The target is a tail fiber protein from Cleopatravirinae, possibly just one domain of it, and the binder is a nanobody of 114 residues.

Target sequence: MISIDQVPVELSKAKGKLDNAKSDLSAFDLNAPVDKVKVFIDCIDGWVLVEHAVLRALLVDEVNKAQAAFDELDELNTLLNNTLNDALKGK

Starting nanobody: QVQLVESGGGLVQAEGSLRLSCLVSGDNFLFYVKGWYRQAPGKQREFVARIDLLNKTNYADSVRGRFTISKDNSKKTLYLQMGSLQPEDTAVYYCRLLYDGDYWGQGTQVTVSS

Predicted complex (target, then binder):
Amino acid sequence: MISIDQVPVELSKAKGKLDNAKSDLSAFDLNAPVDKVKVFIDCIDGWVLVEHAVLRALLVDEVNKAQAAFDELDELNTLLNNTLNDALKGK
Amino acid sequence: QVQLVESGGGLVQAEGSLRLSCLVSGDNFLFYVKGWYRQAPGKQREFVARIDLLNKTNYADSVRGRFTISKDNSKKTLYLQMGSLQPEDTAVYYCRLLYDGDYWGQGTQVTVSS
Repeated sequence: MISIDQVPVELSKAKGKLDNAKSDLSAFDLNAPVDKVKVFIDCIDGWVLVEHAVLRALLVDEVNKAQAAFDELDELNTLLNNTLNDALKGK
Repeated sequence: QVQLVESGGGLVQAEGSLRLSCLVSGDNFLFYVKGWYRQAPGKQREFVARIDLLNKTNYADSVRGRFTISKDNSKKTLYLQMGSLQPEDTAVYYCRLLYDGDYWGQGTQVTVSS
């Protein structure tokens, strides 16, 4: 649960996460091997080869989740600001 | 060929905070398993924190809740935000990158006074 005071802070965090996710996907598209990409897995303490398309889909999913989180907070922040502006104009 | 430049170390009082940075050259930044390790005088180098390309993090128990690892792909920089520092956190801190090789930085000294 977020208090109203924290909405601008949480929006800024969400923007940062979204920008990072987009940057990660862009770097992947520029630099990833075309077939398989090796990924380190902590629980087996070793490398696994992952299909390019599978790893890309995971990175796209991260962008989509970060976008949805940002959009939700941005809509809330806009609503709060509009409510304050309306109250001030009514004076 | 990968270059690693650590910065941000120094002397800080107990309960203080520092942010370490590791600037990385080259095109493979996204793919590295990125980590921080530390070595106190007379002790073996120990794991502190790690972040992978999917942003999954792992921390040593001794720092969990106090330290935060993060990365910024656009700046090719790995960070370690260290809070609530205690004298036992005094060590040389190293960044480590693992993917097409195993690369270590030169280290940056962190000293926490009581």

The site spans a helical stretch of the target around D24, F28 and N31, strands carrying V37 to D42 and W47, and a helical patch at L55, L58 and L59. Numbering runs sequentially along each chain and follows no antibody scheme. All structures and effects here come from computation, with none measured in an experiment. Each design makes swaps in the parent, the best nanobody so far.

Q: What happens with R to K at position 50 and Y to F at position 99?

A: The modelled interface improves, and this design becomes the parent. In CDR2, K50 keeps arginine's salt bridge to target D42. In CDR3, F99 still lies against target K38 and W47 and keeps the backbone hydrogen bond to K38. Elsewhere, binder S74 gains a backbone hydrogen bond to target S23, while binder L53 leaves target L55. The contacts do not reveal which swap helps.

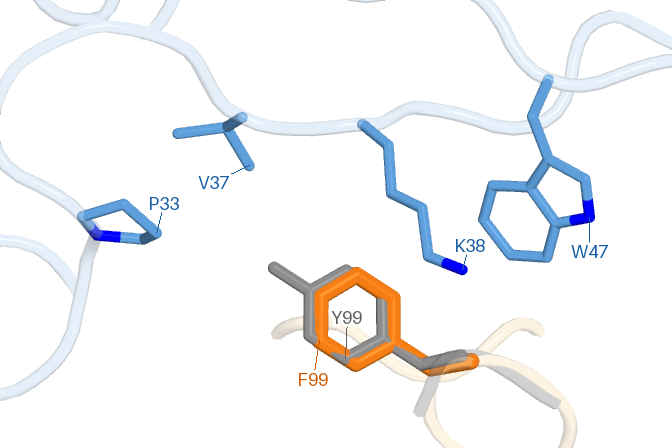
Y to F at position 99 beside target V37, K38 and W47, with the old side chain gray, the new one orange and target residues blue. The close-ups each come from a single predicted structure, whose polar contacts are dashed; the discussion ignores those that don't recur across predictions.

Q: How about K to R at position 50 with L to G at position 98?

A: Computed binding drops sharply. No reliable complex emerges, so the new contacts are unknown. Arginine reached target D42 in the starting nanobody, so suspicion falls more on glycine, which removes the CDR3 side chain that rested on target W47.

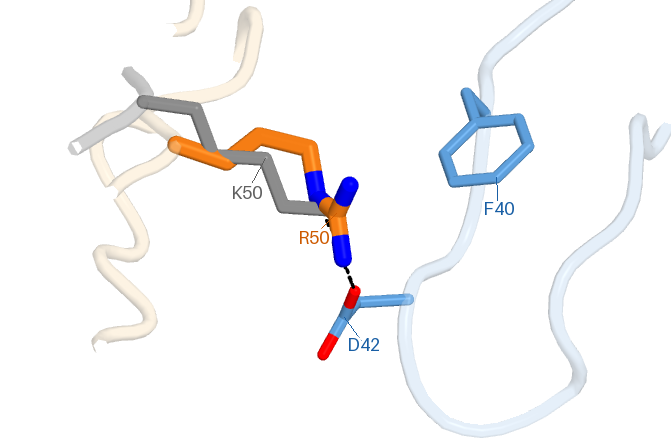
K to R at position 50, near target F40 and D42.

Q: What comes of K to R at position 56 and F to Y at position 99?

A: The pair is expected to enhance affinity, and both swaps pass into the new parent. In CDR2, K56 had no stable partner, whereas R56 hydrogen-bonds to the backbone of target F40. Binder N58 also gains a hydrogen bond to target D42. Y99 makes the same contacts as phenylalanine, so arginine's reach is a plausible, though unisolated, source of the gain.

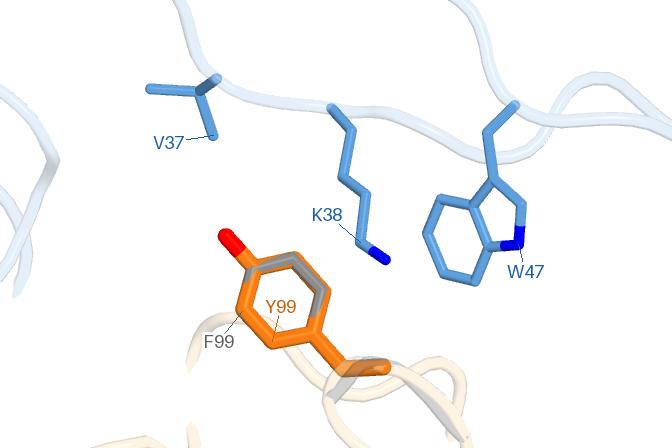
F to Y at position 99, with target V37, K38 and W47.

Q: What do L to F at position 30 and K to R at position 50 do?

A: The modelled interface deteriorates badly. In CDR1, F30 keeps leucine's contacts with target D24, A27 and F28 and adds L59, while R50 still pairs with target D42. However, binder L54 loses target L58, and binder N58 loses its hydrogen bond. The bulkier residues may displace CDR2.

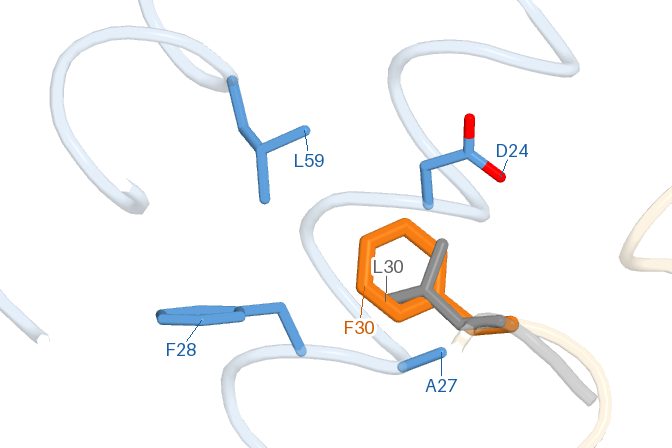
L to F at position 30, among target D24, A27, F28 and L59.

Q: What follows from N to G at position 55 and N to R at position 58?

A: These CDR2 swaps are predicted to be neutral, and the parent stays. Binder N55 only grazed target D24, and glycine has no lasting contact. R58 merely brushes target D42 where asparagine made a hydrogen bond, and binder V33 leaves target W47. Those contacts appear dispensable here.

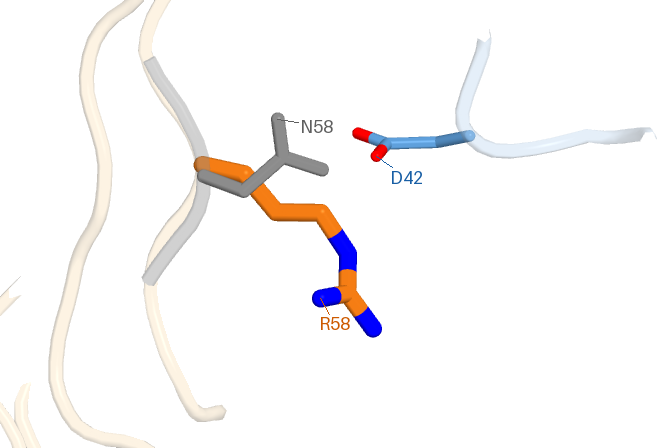
N to R at position 58, near target D42.

Q: What about L to D at position 53 and L to Q at position 98?

A: A large fall in affinity is predicted, with no dependable binding geometry. Binder L53 sat against target V39, and L98 against target W47. Both swaps offer polar groups to nonpolar surfaces, which probably costs water contacts without replacing them.

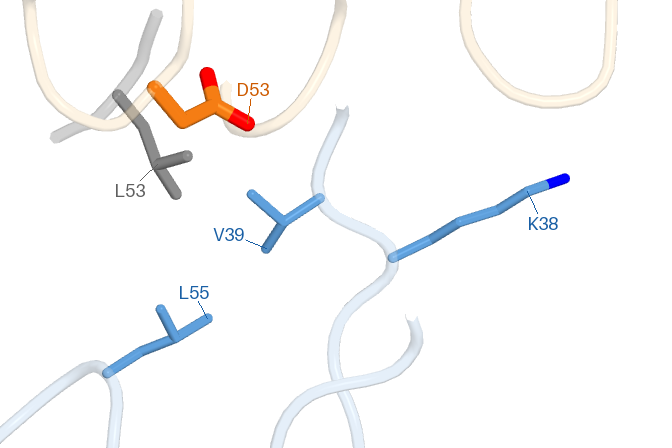
L to D at position 53, near target K38, V39 and L55.

Q: How does the nanobody fare with F to N at position 31 and Y to I at position 99?

A: Computed binding goes far down, and the model cannot place the nanobody with confidence. In CDR1, F31 touched target F28, N31, A32 and V37, while Y99 covered target K38 and W47. Two broad rings disappear together, so their shares of the loss cannot be separated.

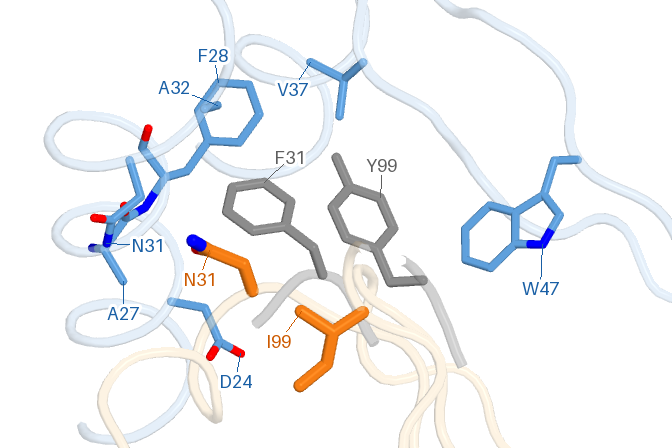
F to N at position 31 and Y to I at position 99, with target F28, N31, A32, V37 and W47.

Q: What results from F to L at position 31 and L to A at position 98?

A: The combination is predicted to be strongly deleterious. L31 retains only target A32, and A98 hardly reaches target W47. Binder D27, V33 and L53 lose target N31, F40 and V39, respectively. A new salt bridge from binder D100 to target K38 evidently cannot make up for the thinner packing.

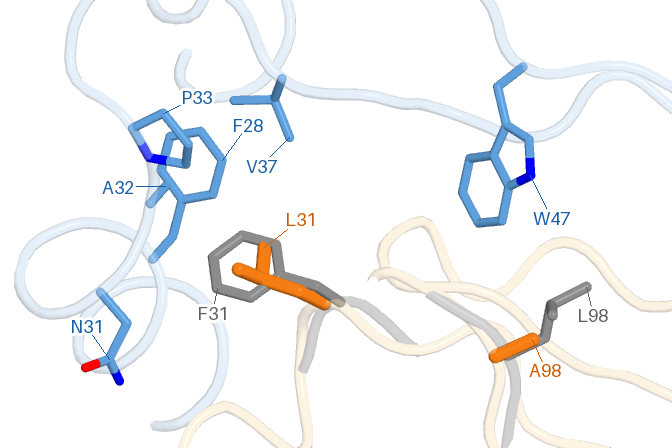
F to L at position 31 and L to A at position 98, with target F28, A32, V37 and W47.

Q: And L to W at position 54 with L to M at position 98?

A: The modelled interface deteriorates severely, leaving no trustworthy arrangement. In CDR2, L54 nestled against target L55 and L58, and L98 met target W47. Both replacements are hydrophobic, so shape may be the issue, with tryptophan too bulky or methionine too flexible.

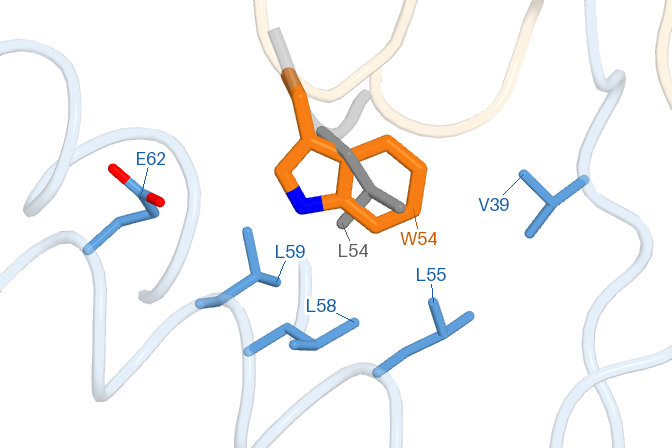
L to W at position 54, near target L55, L58 and L59.

Q: Where do F to L at position 31 and Y to F at position 99 lead?

A: Computed binding goes down. F99 preserves tyrosine's contacts, but L31 again reaches only target A32. Binder V33, L53 and S74 lose target F40, V39 and S23, respectively. The ring at position 31 may help seat its neighbors.

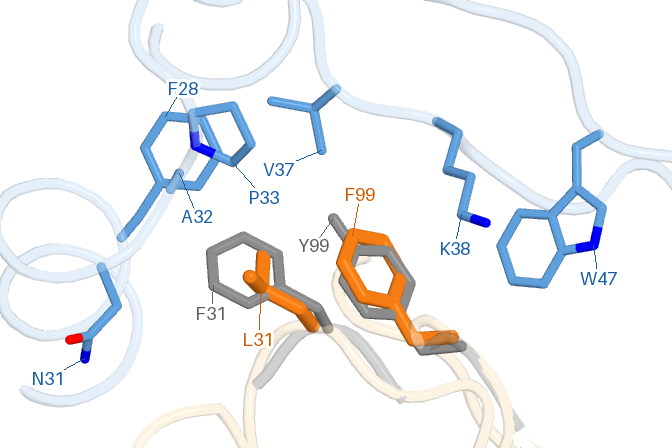
F to L at position 31 and Y to F at position 99, with target F28, A32, V37, K38 and W47.

Q: What if F to L at position 31 comes with N to T at position 58?

A: This design is expected to reduce affinity. T58 maintains the hydrogen bond to target D42, while L31 shows the same shrunken footprint. Binder L53 moves from target V39 to F28, and Y99 gains a hydrogen bond to the backbone of target K38, but binder D27 and V33 lose target N31 and F40. The recurring pattern implicates leucine at position 31.

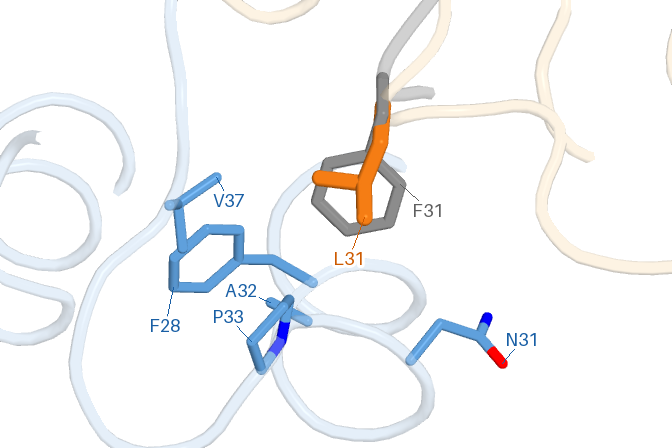
F to L at position 31, with target F28, N31, A32 and V37.

Q: What is the effect of D to S at position 27 and F to W at position 31?

A: Predicted affinity falls steeply. In CDR1, S27 loses the backbone hydrogen bond that D27 made to target N31, and W31 keeps target F28, N31 and A32 but misses V37. Binder N73 gains a hydrogen bond to target D24 as S74 loses its own to target S23, hinting that the nanobody shifts.

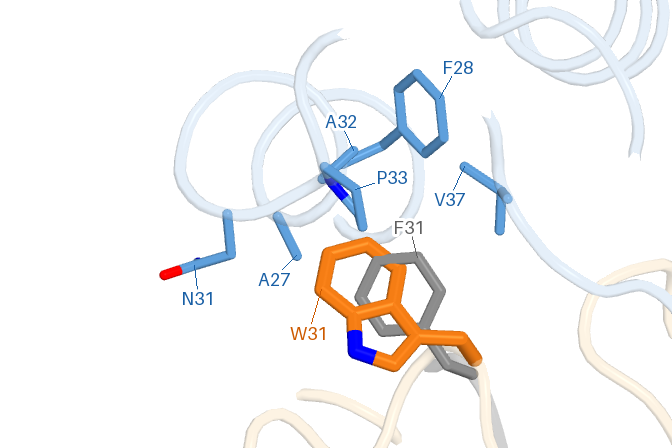
F to W at position 31, with target F28, N31, A32 and V37.

Q: What about D to S at position 27 with L to H at position 30?

A: These swaps are predicted to be highly deleterious. H30 hydrogen-bonds to target D24 but gives up leucine's contact with target F28. S27 again has no stable partner, the N73 and S74 changes recur, and binder V33 leaves target W47. Aspartate may help shape CDR1, though serine never appears alone.

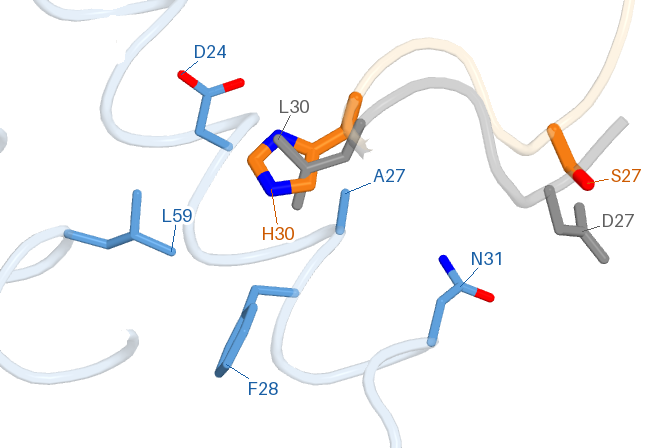
L to H at position 30 and D to S at position 27, with target D24, A27, F28 and N31.

Q: How do K to N at position 50 and Y to E at position 99 play out?

A: Computed binding plunges, and no convincing complex forms. Asparagine lacks the charge that paired with target D42. Glutamate might seem suited to target K38, but it cannot supply a ring to lie against that lysine and target W47.

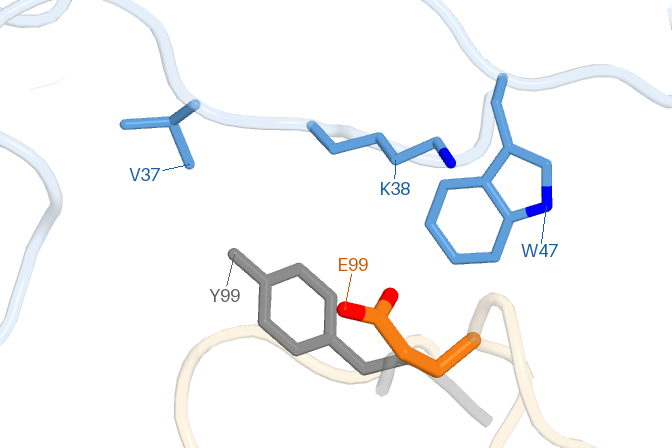
Y to E at position 99, near target V37, K38 and W47.

Q: What happens with L to E at position 98 and Y to D at position 99?

A: A major loss of affinity is expected, and the nanobody's placement becomes uncertain. Both residues that covered target W47 turn acidic, right beside binder D100. Lost packing and crowded negative charge are plausible causes.

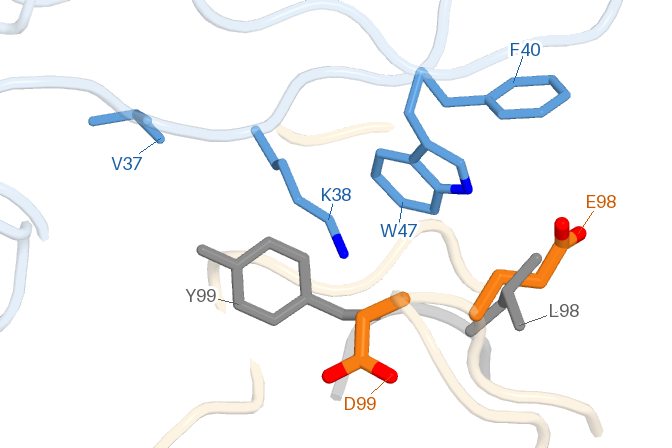
L to E at position 98 and Y to D at position 99, with target K38, F40 and W47.

Q: What do L to M at position 54 and Y to F at position 99 bring?

A: The modelled interface deteriorates. M54 still touches target L55 and L58, and F99 keeps target K38 and W47. Only the contact between binder V33 and target W47 disappears. The neutral design lost that too, so the contacts leave this decline unexplained.

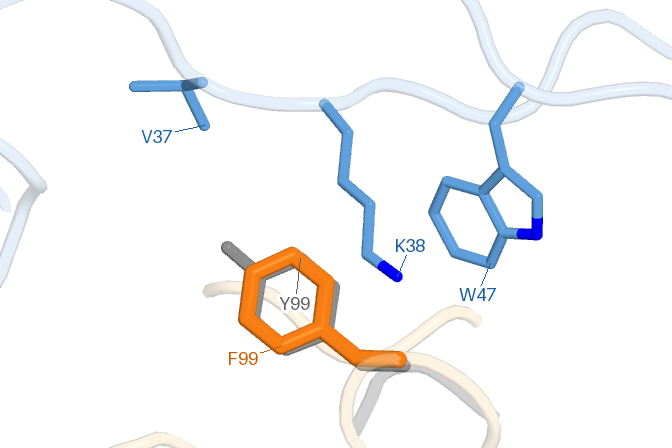
Y to F at position 99, beside target V37, K38 and W47.

Q: And L to V at position 54 with Y to D at position 99?

A: Computed binding goes down heavily, with no credible placement. Valine may be too short for target L55 and L58, and aspartate removes the ring against target K38 and W47. Every design lacking a ring at position 99 has this result, though each carries a second swap.

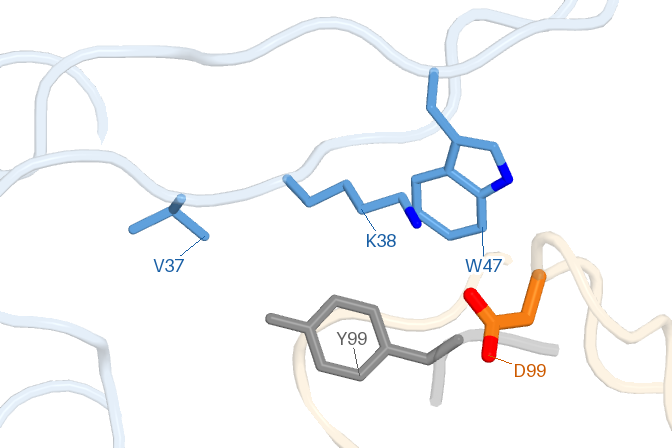
Y to D at position 99, near target V37, K38 and W47.

The best design is therefore the third, which differs from the start by R to K at position 50 and K to R at position 56. Its computed binding is far better than the start's, though its modelled interface is only moderately confident.

Final nanobody: QVQLVESGGGLVQAEGSLRLSCLVSGDNFLFYVKGWYRQAPGKQREFVAKIDLLNRTNYADSVRGRFTISKDNSKKTLYLQMGSLQPEDTAVYYCRLLYDGDYWGQGTQVTVSS

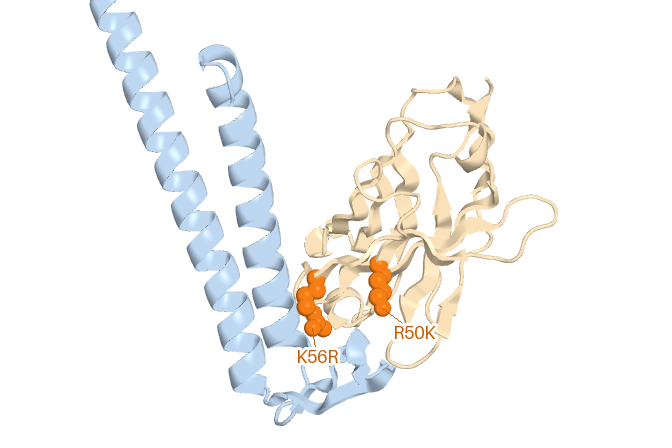
The final complex, with the target pale blue, the binder pale orange and the side chains that differ from the start as orange spheres.

For this target, the predictions favor well-fitted hydrophobic side chains: binder F31 against target F28, A32 and V37, leucines at binder positions 30, 53 and 54, and binder L98 plus a ring at position 99, with tyrosine in the best design, over target W47. Around these, they favor binder K50 paired with target D42, R56 reaching the backbone of target F40, and keeping binder D27. Binder positions 55 and 58 appear more tolerant. Because the swaps come in pairs, each preference is an inference, but the predictions advise against shrinking or enlarging the packing residues, or making them polar or acidic.